The target is the GAF domain of a cGMP-specific 3',5'-cyclic phosphodiesterase from Drosophila erecta. Its site is a patch of loops and helices, and the binder is a nanobody of 126 residues.

Target sequence: DIDVLCHKILVNVGLLTHADRGSLFLAKGTPTNKYLVAKLFDVTQKTALKDAVTRASAEEIIIPFGIGIAGMVAQTKQMINIKEAYKDARFNCEIDLKTGYKTNAILCMPICNYEGDIIGVAQIINKTNGGCFKGCMEFDEHDVEIFRRYLTFCGIGI

Starting nanobody: QVQLVESGGALVQPGGSLRLSCAASGFTIRDYSVRWYRQAPGKEREWVAAIASRGTPSTYEDSVKGRFTISRDDARNTVYLQMNSLKPEDTAVYYCAANGGYFRRRIDPDLPNVHWGQGTQVTVSS

Computed backbone of the complex, before any changes:
């Protein structure tokens, strides 16, 4: 089941990168009107698959290509790795304001098929230090490699 | 023509107050979240405050929390930054930027870019 696979991938990536949470978005729409929809939203180490899917559906998050970090990654097919989201003008703080969560570090990557077409975007947010949320740490190149390797499995399943 | 215009910057004494305005034209600010930034000479631009689209939830950078208040007047298509208890370290050019809301269905495909104006200068000194 693709939902089970992607959920496990987000949980494992979170453990290995010390990310606080992650989300997966799928690319939808026509070639001239593309957008992302949330498939799994705010997955933490303790988030059950059912809850992550329910959050994605309940929130009805729709991100036009080019809007926010995720939308920009979808549009350009280039990853974005930033340590202070609120300093970056591309960051859209709407979700943080709705939920009361404060995003600092973001590592966001495209998921492409064999032909290089964008099929989704995944992101992990807020680097922790072994469960301690002190001093916003950025995702380093080791974290990037871990995330990239795990997302290859998502791309195959999608 | 889509634009944001910042105004209200001035020279004030420490402890003083100012209200900055971010007026939108060519689009409806109600559907956008808005952030204020500031940049002092030789320093990186830093975030100051943000307010949600269509509502009042707001958040602030720690150094201004309790002193600054962001608010919106959608009827006037304007967002404000009320700055109280001003300090010399608040001296900067202040900018606003707007981003469209994520969870709204997009009936109008007008994609919001981050909109910077020329900024408005705030100087806090004796």

Numbering is sequential along each chain, with no antibody scheme. Nothing here is measured in a lab: both structures and outcomes are computed. Each step modifies the template, meaning the best design so far, and is compared with it.

In terms of predicted binding, alanine 50 to methionine in CDR2 is a large step backward from the template. Binder Ala50 only grazes the target's Cys93 and Leu97, and with methionine the nanobody cannot be placed reliably. There is probably too little room for a long side chain.

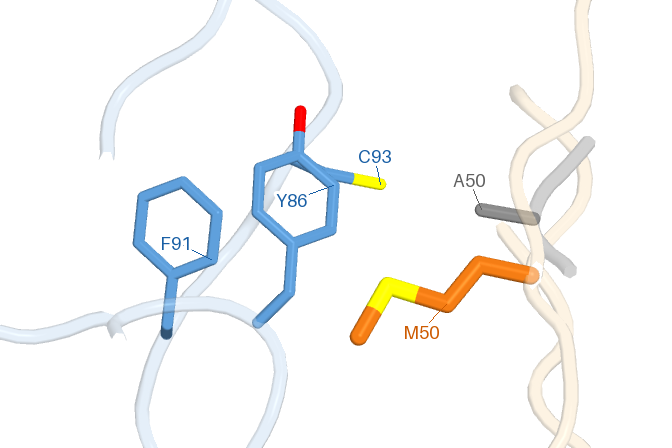
Alanine 50 to methionine, with the old side chain in gray, the new in orange, and target Tyr86, Phe91 and Cys93 in blue. Dashes in these pictures mark polar contacts in a single prediction; the discussion ignores those that don't recur across predictions.

With arginine 35 to tryptophan and serine 53 to tyrosine, predicted binding goes down sharply. In CDR1, Arg35 hydrogen-bonds to the target backbone at Asp88, Ala89 and Phe91, while CDR2's Ser53 bonds to target Glu94. The variant has no dependable pose. Bulky rings may disrupt either polar contact, and this step cannot divide the blame.

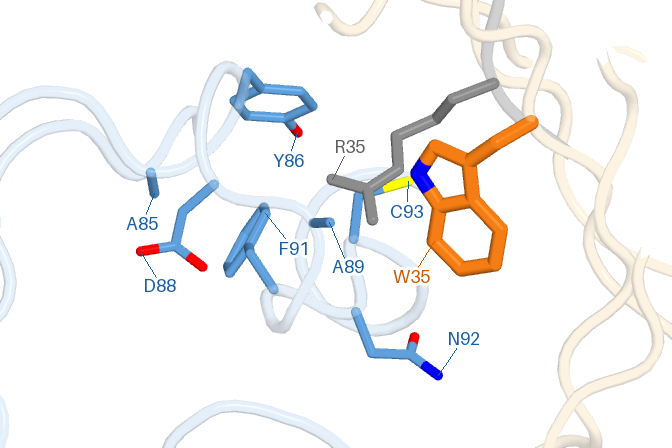
Arginine 35 to tryptophan, with target Asp88, Ala89, Phe91 and Cys93.

Combining serine 53 to lysine, tyrosine 102 to leucine and arginine 105 to leucine is expected to lower affinity greatly. In CDR3, Tyr102 pairs backbones with target Ile62 and lies against Ile63, Ile67 and Ile95, whereas binder Arg105 has no lasting partner. The new arrangement is uncertain, but losing the aromatic ring, or the serine's bond to target Glu94, could explain the drop.

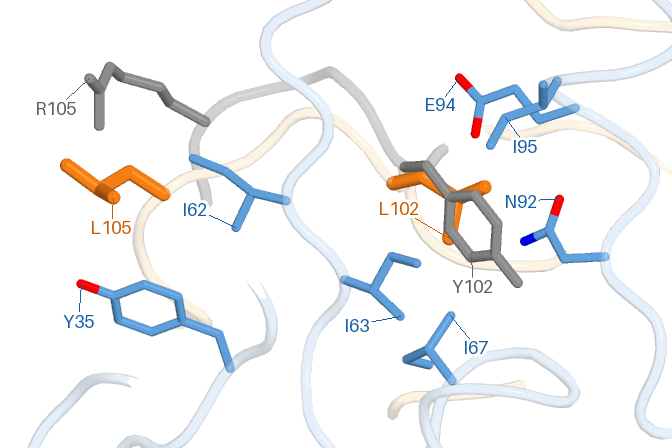
Tyrosine 102 to leucine and arginine 105 to leucine, with target Ile62, Ile63, Ile67 and Ile95.

In the variant with serine 33 to lysine and alanine 50 to leucine, modelled recognition is far poorer than in the template. Both small binder residues skim the target around Cys93, and no trustworthy complex emerges once they are enlarged. Crowding is again plausible, though either replacement could be responsible.

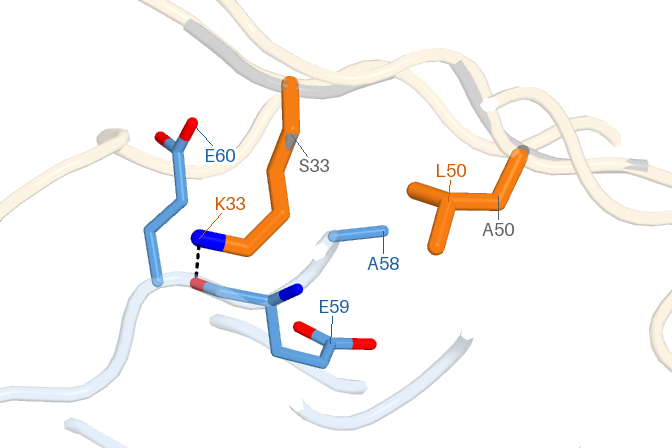
Serine 33 to lysine and alanine 50 to leucine, with the old binder overlaid on the new pose near target Ala58, Glu59 and Glu60.

With valine 34 to methionine and leucine 111 to valine, the binder's predicted hold is essentially unchanged. Position 34 in CDR1 has no persistent contact either way, and position 111 in CDR3 gives up only a faint touch on target Ile67. Elsewhere, binder Arg35 loses bonds to target Asp88 and Ala89 while binder Asn99 gains bonds to Phe91 and Asn92, perhaps an even trade. The starting design remains the template.

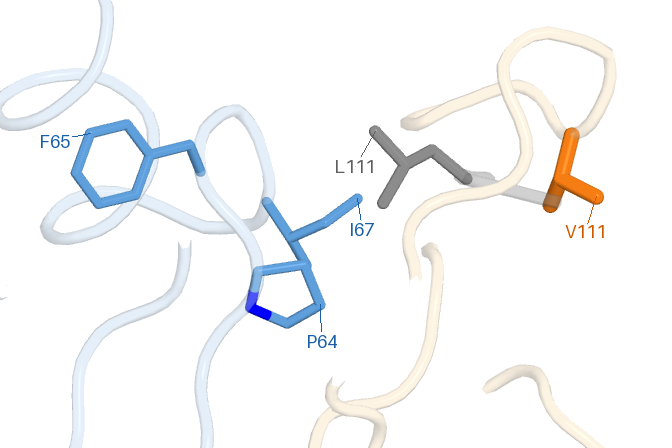
Leucine 111 to valine, with target Pro64, Phe65 and Ile67.

For computed binding, the set of alanine 52 to serine, arginine 106 to proline and leucine 111 to glutamate is a setback. CDR2's Ala52 rests on target Leu97, while the two CDR3 residues make little or no contact. The variant's placement is unresolved. A hydroxyl may suit the greasy leucine poorly, or proline may distort the loop.

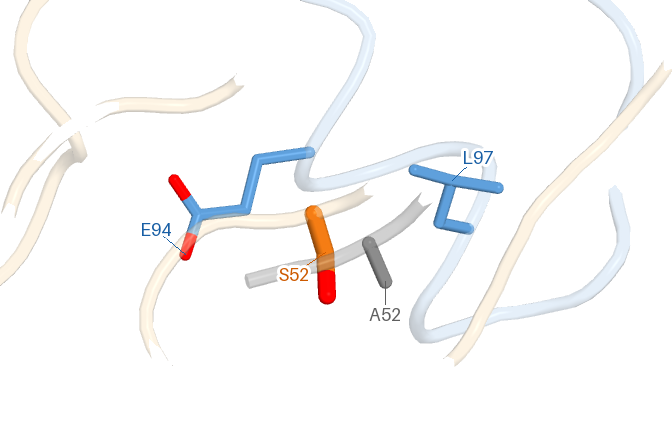
Alanine 52 to serine, with target Glu94 and Leu97.

With arginine 35 to tryptophan alone, predicted binding goes down. No reliable pose remains, probably because tryptophan cannot reproduce the way arginine donates hydrogen bonds along the target backbone. The loss is milder than when serine 53 to tyrosine accompanies it, suggesting that the tyrosine does additional harm.

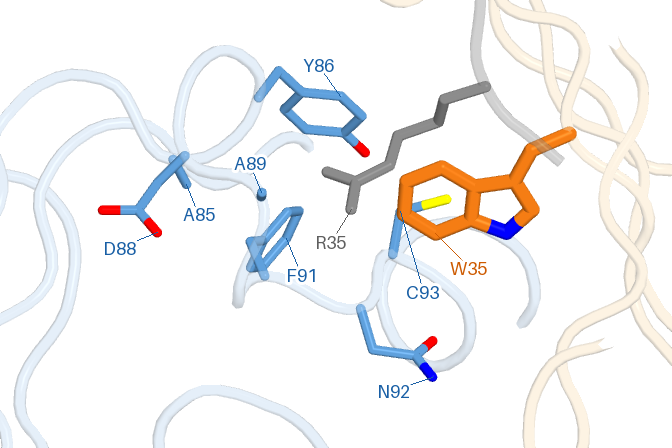
Arginine 35 to tryptophan alone, with target Tyr86, Asp88, Ala89 and Phe91.

Together, serine 33 to threonine, proline 57 to aspartate and serine 58 to threonine are expected to raise affinity. Binder Thr33 turns a glancing contact with target Glu94 into a hydrogen bond. In CDR2, Asp57 settles against target Leu97, which Thr58, like the serine, only brushes. The backbone of binder Arg105 also bonds to target Asn33, while Arg35 releases target Asp88. A closer fit around the Glu94 helix may explain the gain, and all three replacements enter the template.

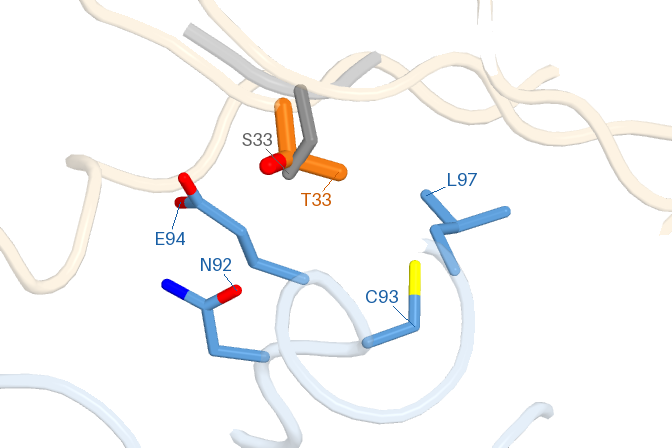
Serine 33 to threonine, with target Asn92, Cys93, Glu94 and Leu97.

In the threonine 59 to tryptophan variant, predicted recognition is much poorer than in the template. CDR2's Thr59 sits against target Leu97, and with tryptophan no convincing pose is found. The large ring probably overfills a space that suits a compact residue.

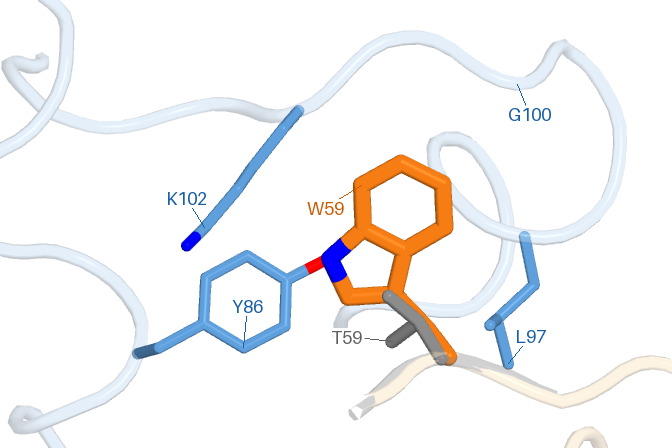
Threonine 59 to tryptophan, with target Tyr86, Leu97, Gly100 and Lys102.

With leucine 111 to glutamate, the binder's modelled hold tightens. Leucine has no stable contact in this template, and glutamate merely grazes target Ile67, while the recently gained bonds from binder Thr33 and Arg105 disappear. The contacts do not explain the gain. Glu111 is kept, and its success alone points toward its companions as the cause of the earlier setback.

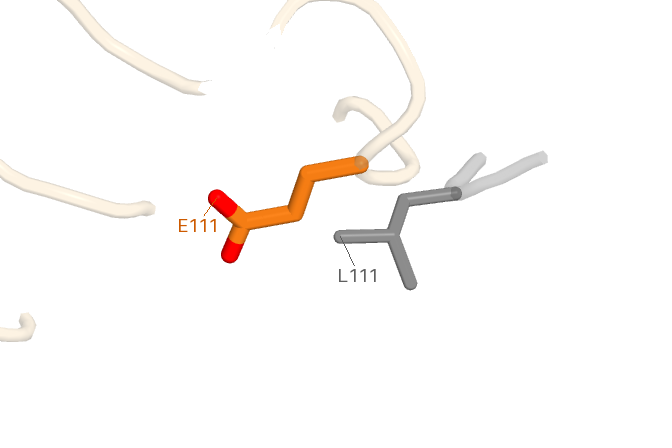
Leucine 111 to glutamate, with no target residue near enough to draw.

In terms of predicted binding, arginine 35 to methionine with asparagine 113 to leucine is a step backward. Binder Met35 touches target Phe91 and Cys93 but cannot make arginine's bonds to the backbone. In CDR3, Leu113 trades asparagine's bond to target Gly68 and contact with Ile67 for packing against Gly66 and Met72. Despite new bonds elsewhere, nonpolar contact seems a poor substitute at one or both positions.

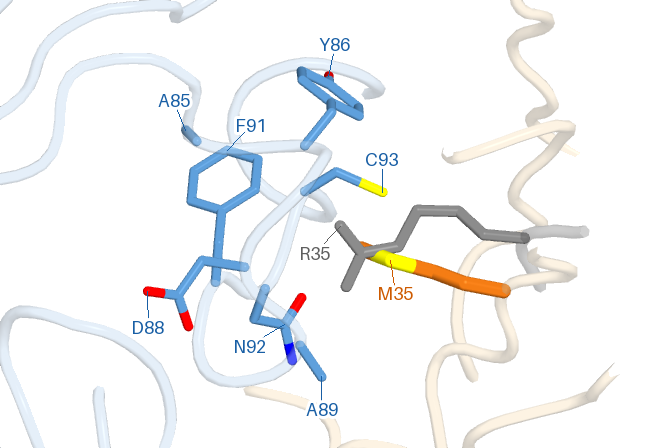
Arginine 35 to methionine, with target Ala89, Phe91 and Cys93.

With arginine 35 to valine, asparagine 99 to isoleucine and tyrosine 102 to asparagine, computed binding falls steeply. In the template, Arg35 and CDR3's Asn99 both bond to the backbone of target Ala89, and Tyr102 lies against target Ile61, Ile63 and Asn92. The variant cannot be positioned with confidence, plausibly because polar anchors and aromatic surface vanish together.

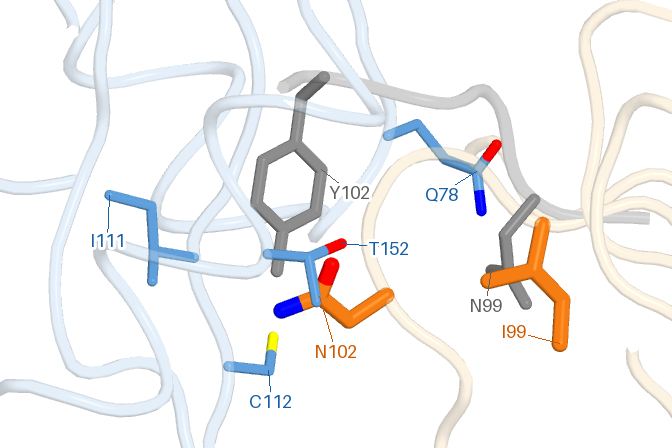
Tyrosine 102 to asparagine and asparagine 99 to isoleucine, with the old binder overlaid on the new pose near target Gln78, Ile111, Cys112 and Thr152.

Phenylalanine 103 to tyrosine with isoleucine 107 to proline, both in CDR3, is expected to raise affinity. Phenylalanine contacts target Ile61, Glu94 and Ile95, whereas tyrosine retains only Glu94; position 107 meets target Pro64 either way. These contacts offer no clear reason, although proline may steady the loop. Both replacements join the template.

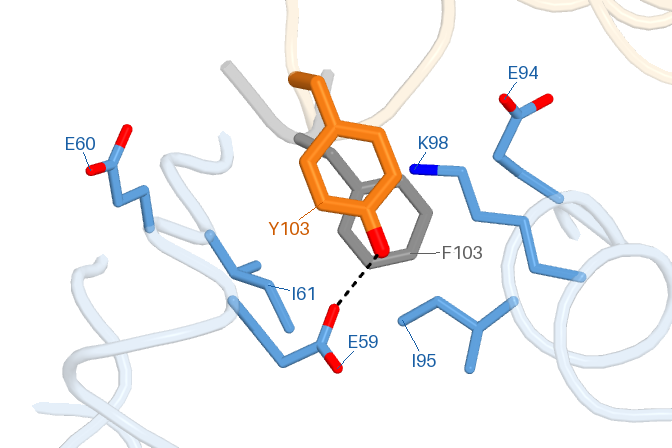
Phenylalanine 103 to tyrosine, with target Ile61, Glu94, Ile95 and Lys98.

In the glycine 101 to valine variant, predicted recognition is improved over the template. This CDR3 glycine hardly reaches target Asn92, whereas valine leans on Glu94. Binder Thr33 gains contacts with target Asn92 and Cys93, and binder Ala50 with Leu97, although Tyr102 loses packing on the target. Valine may fill a gap and restrain a flexible loop, and it is kept.

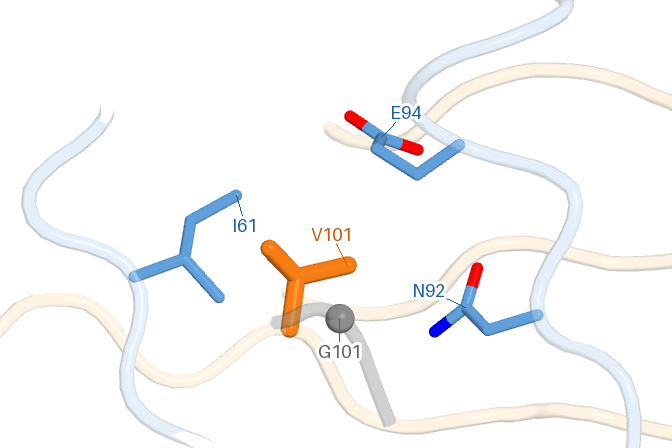
Glycine 101 to valine, with target Ile61, Asn92 and Glu94.

The best design thus carries Thr33, Asp57, Thr58, Val101, Tyr103, Pro107 and Glu111. Its interface is confidently modelled, and its predicted binding is far better than at the start.

Final nanobody: QVQLVESGGALVQPGGSLRLSCAASGFTIRDYTVRWYRQAPGKEREWVAAIASRGTDTTYEDSVKGRFTISRDDARNTVYLQMNSLKPEDTAVYYCAANGVYYRRRPDPDEPNVHWGQGTQVTVSS

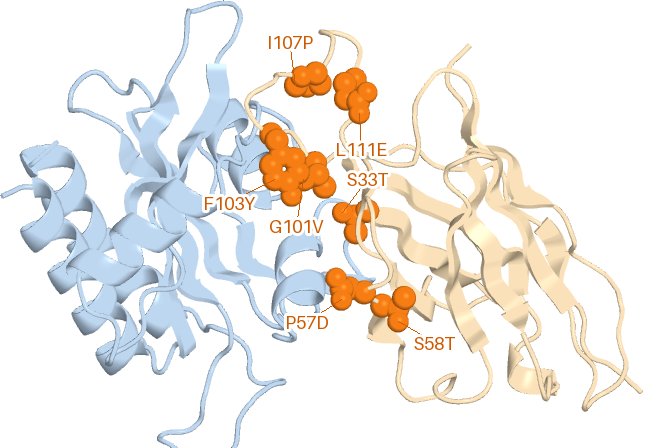
The final complex, with the target in pale blue, the binder in pale orange and side chains that differ from the start as orange spheres.

The predictions favor a binder that offers hydrogen bonds to the target's exposed backbone. Binder Arg35, Tyr37 and Asn99 do this between target Tyr86 and Phe91, and binder Asn113 at Gly66 and Gly68. Small hydroxyl-bearing residues at binder positions 33 and 53 suit target Glu94, while compact ones at 50, 52 and 59 surround target Leu97. In CDR3, the favored design has valine at 101, aromatic rings at 102 and 103, proline at 107 and glutamate at 111. Salt bridges join binder Glu44 to target Lys87 and binder Arg104 to target Glu60. The predictions argue against replacing binder Arg35 or adding bulk at 50 and 59 and, less certainly because those replacements come in groups, against long side chains at 33 and 53 or removing the ring at 102.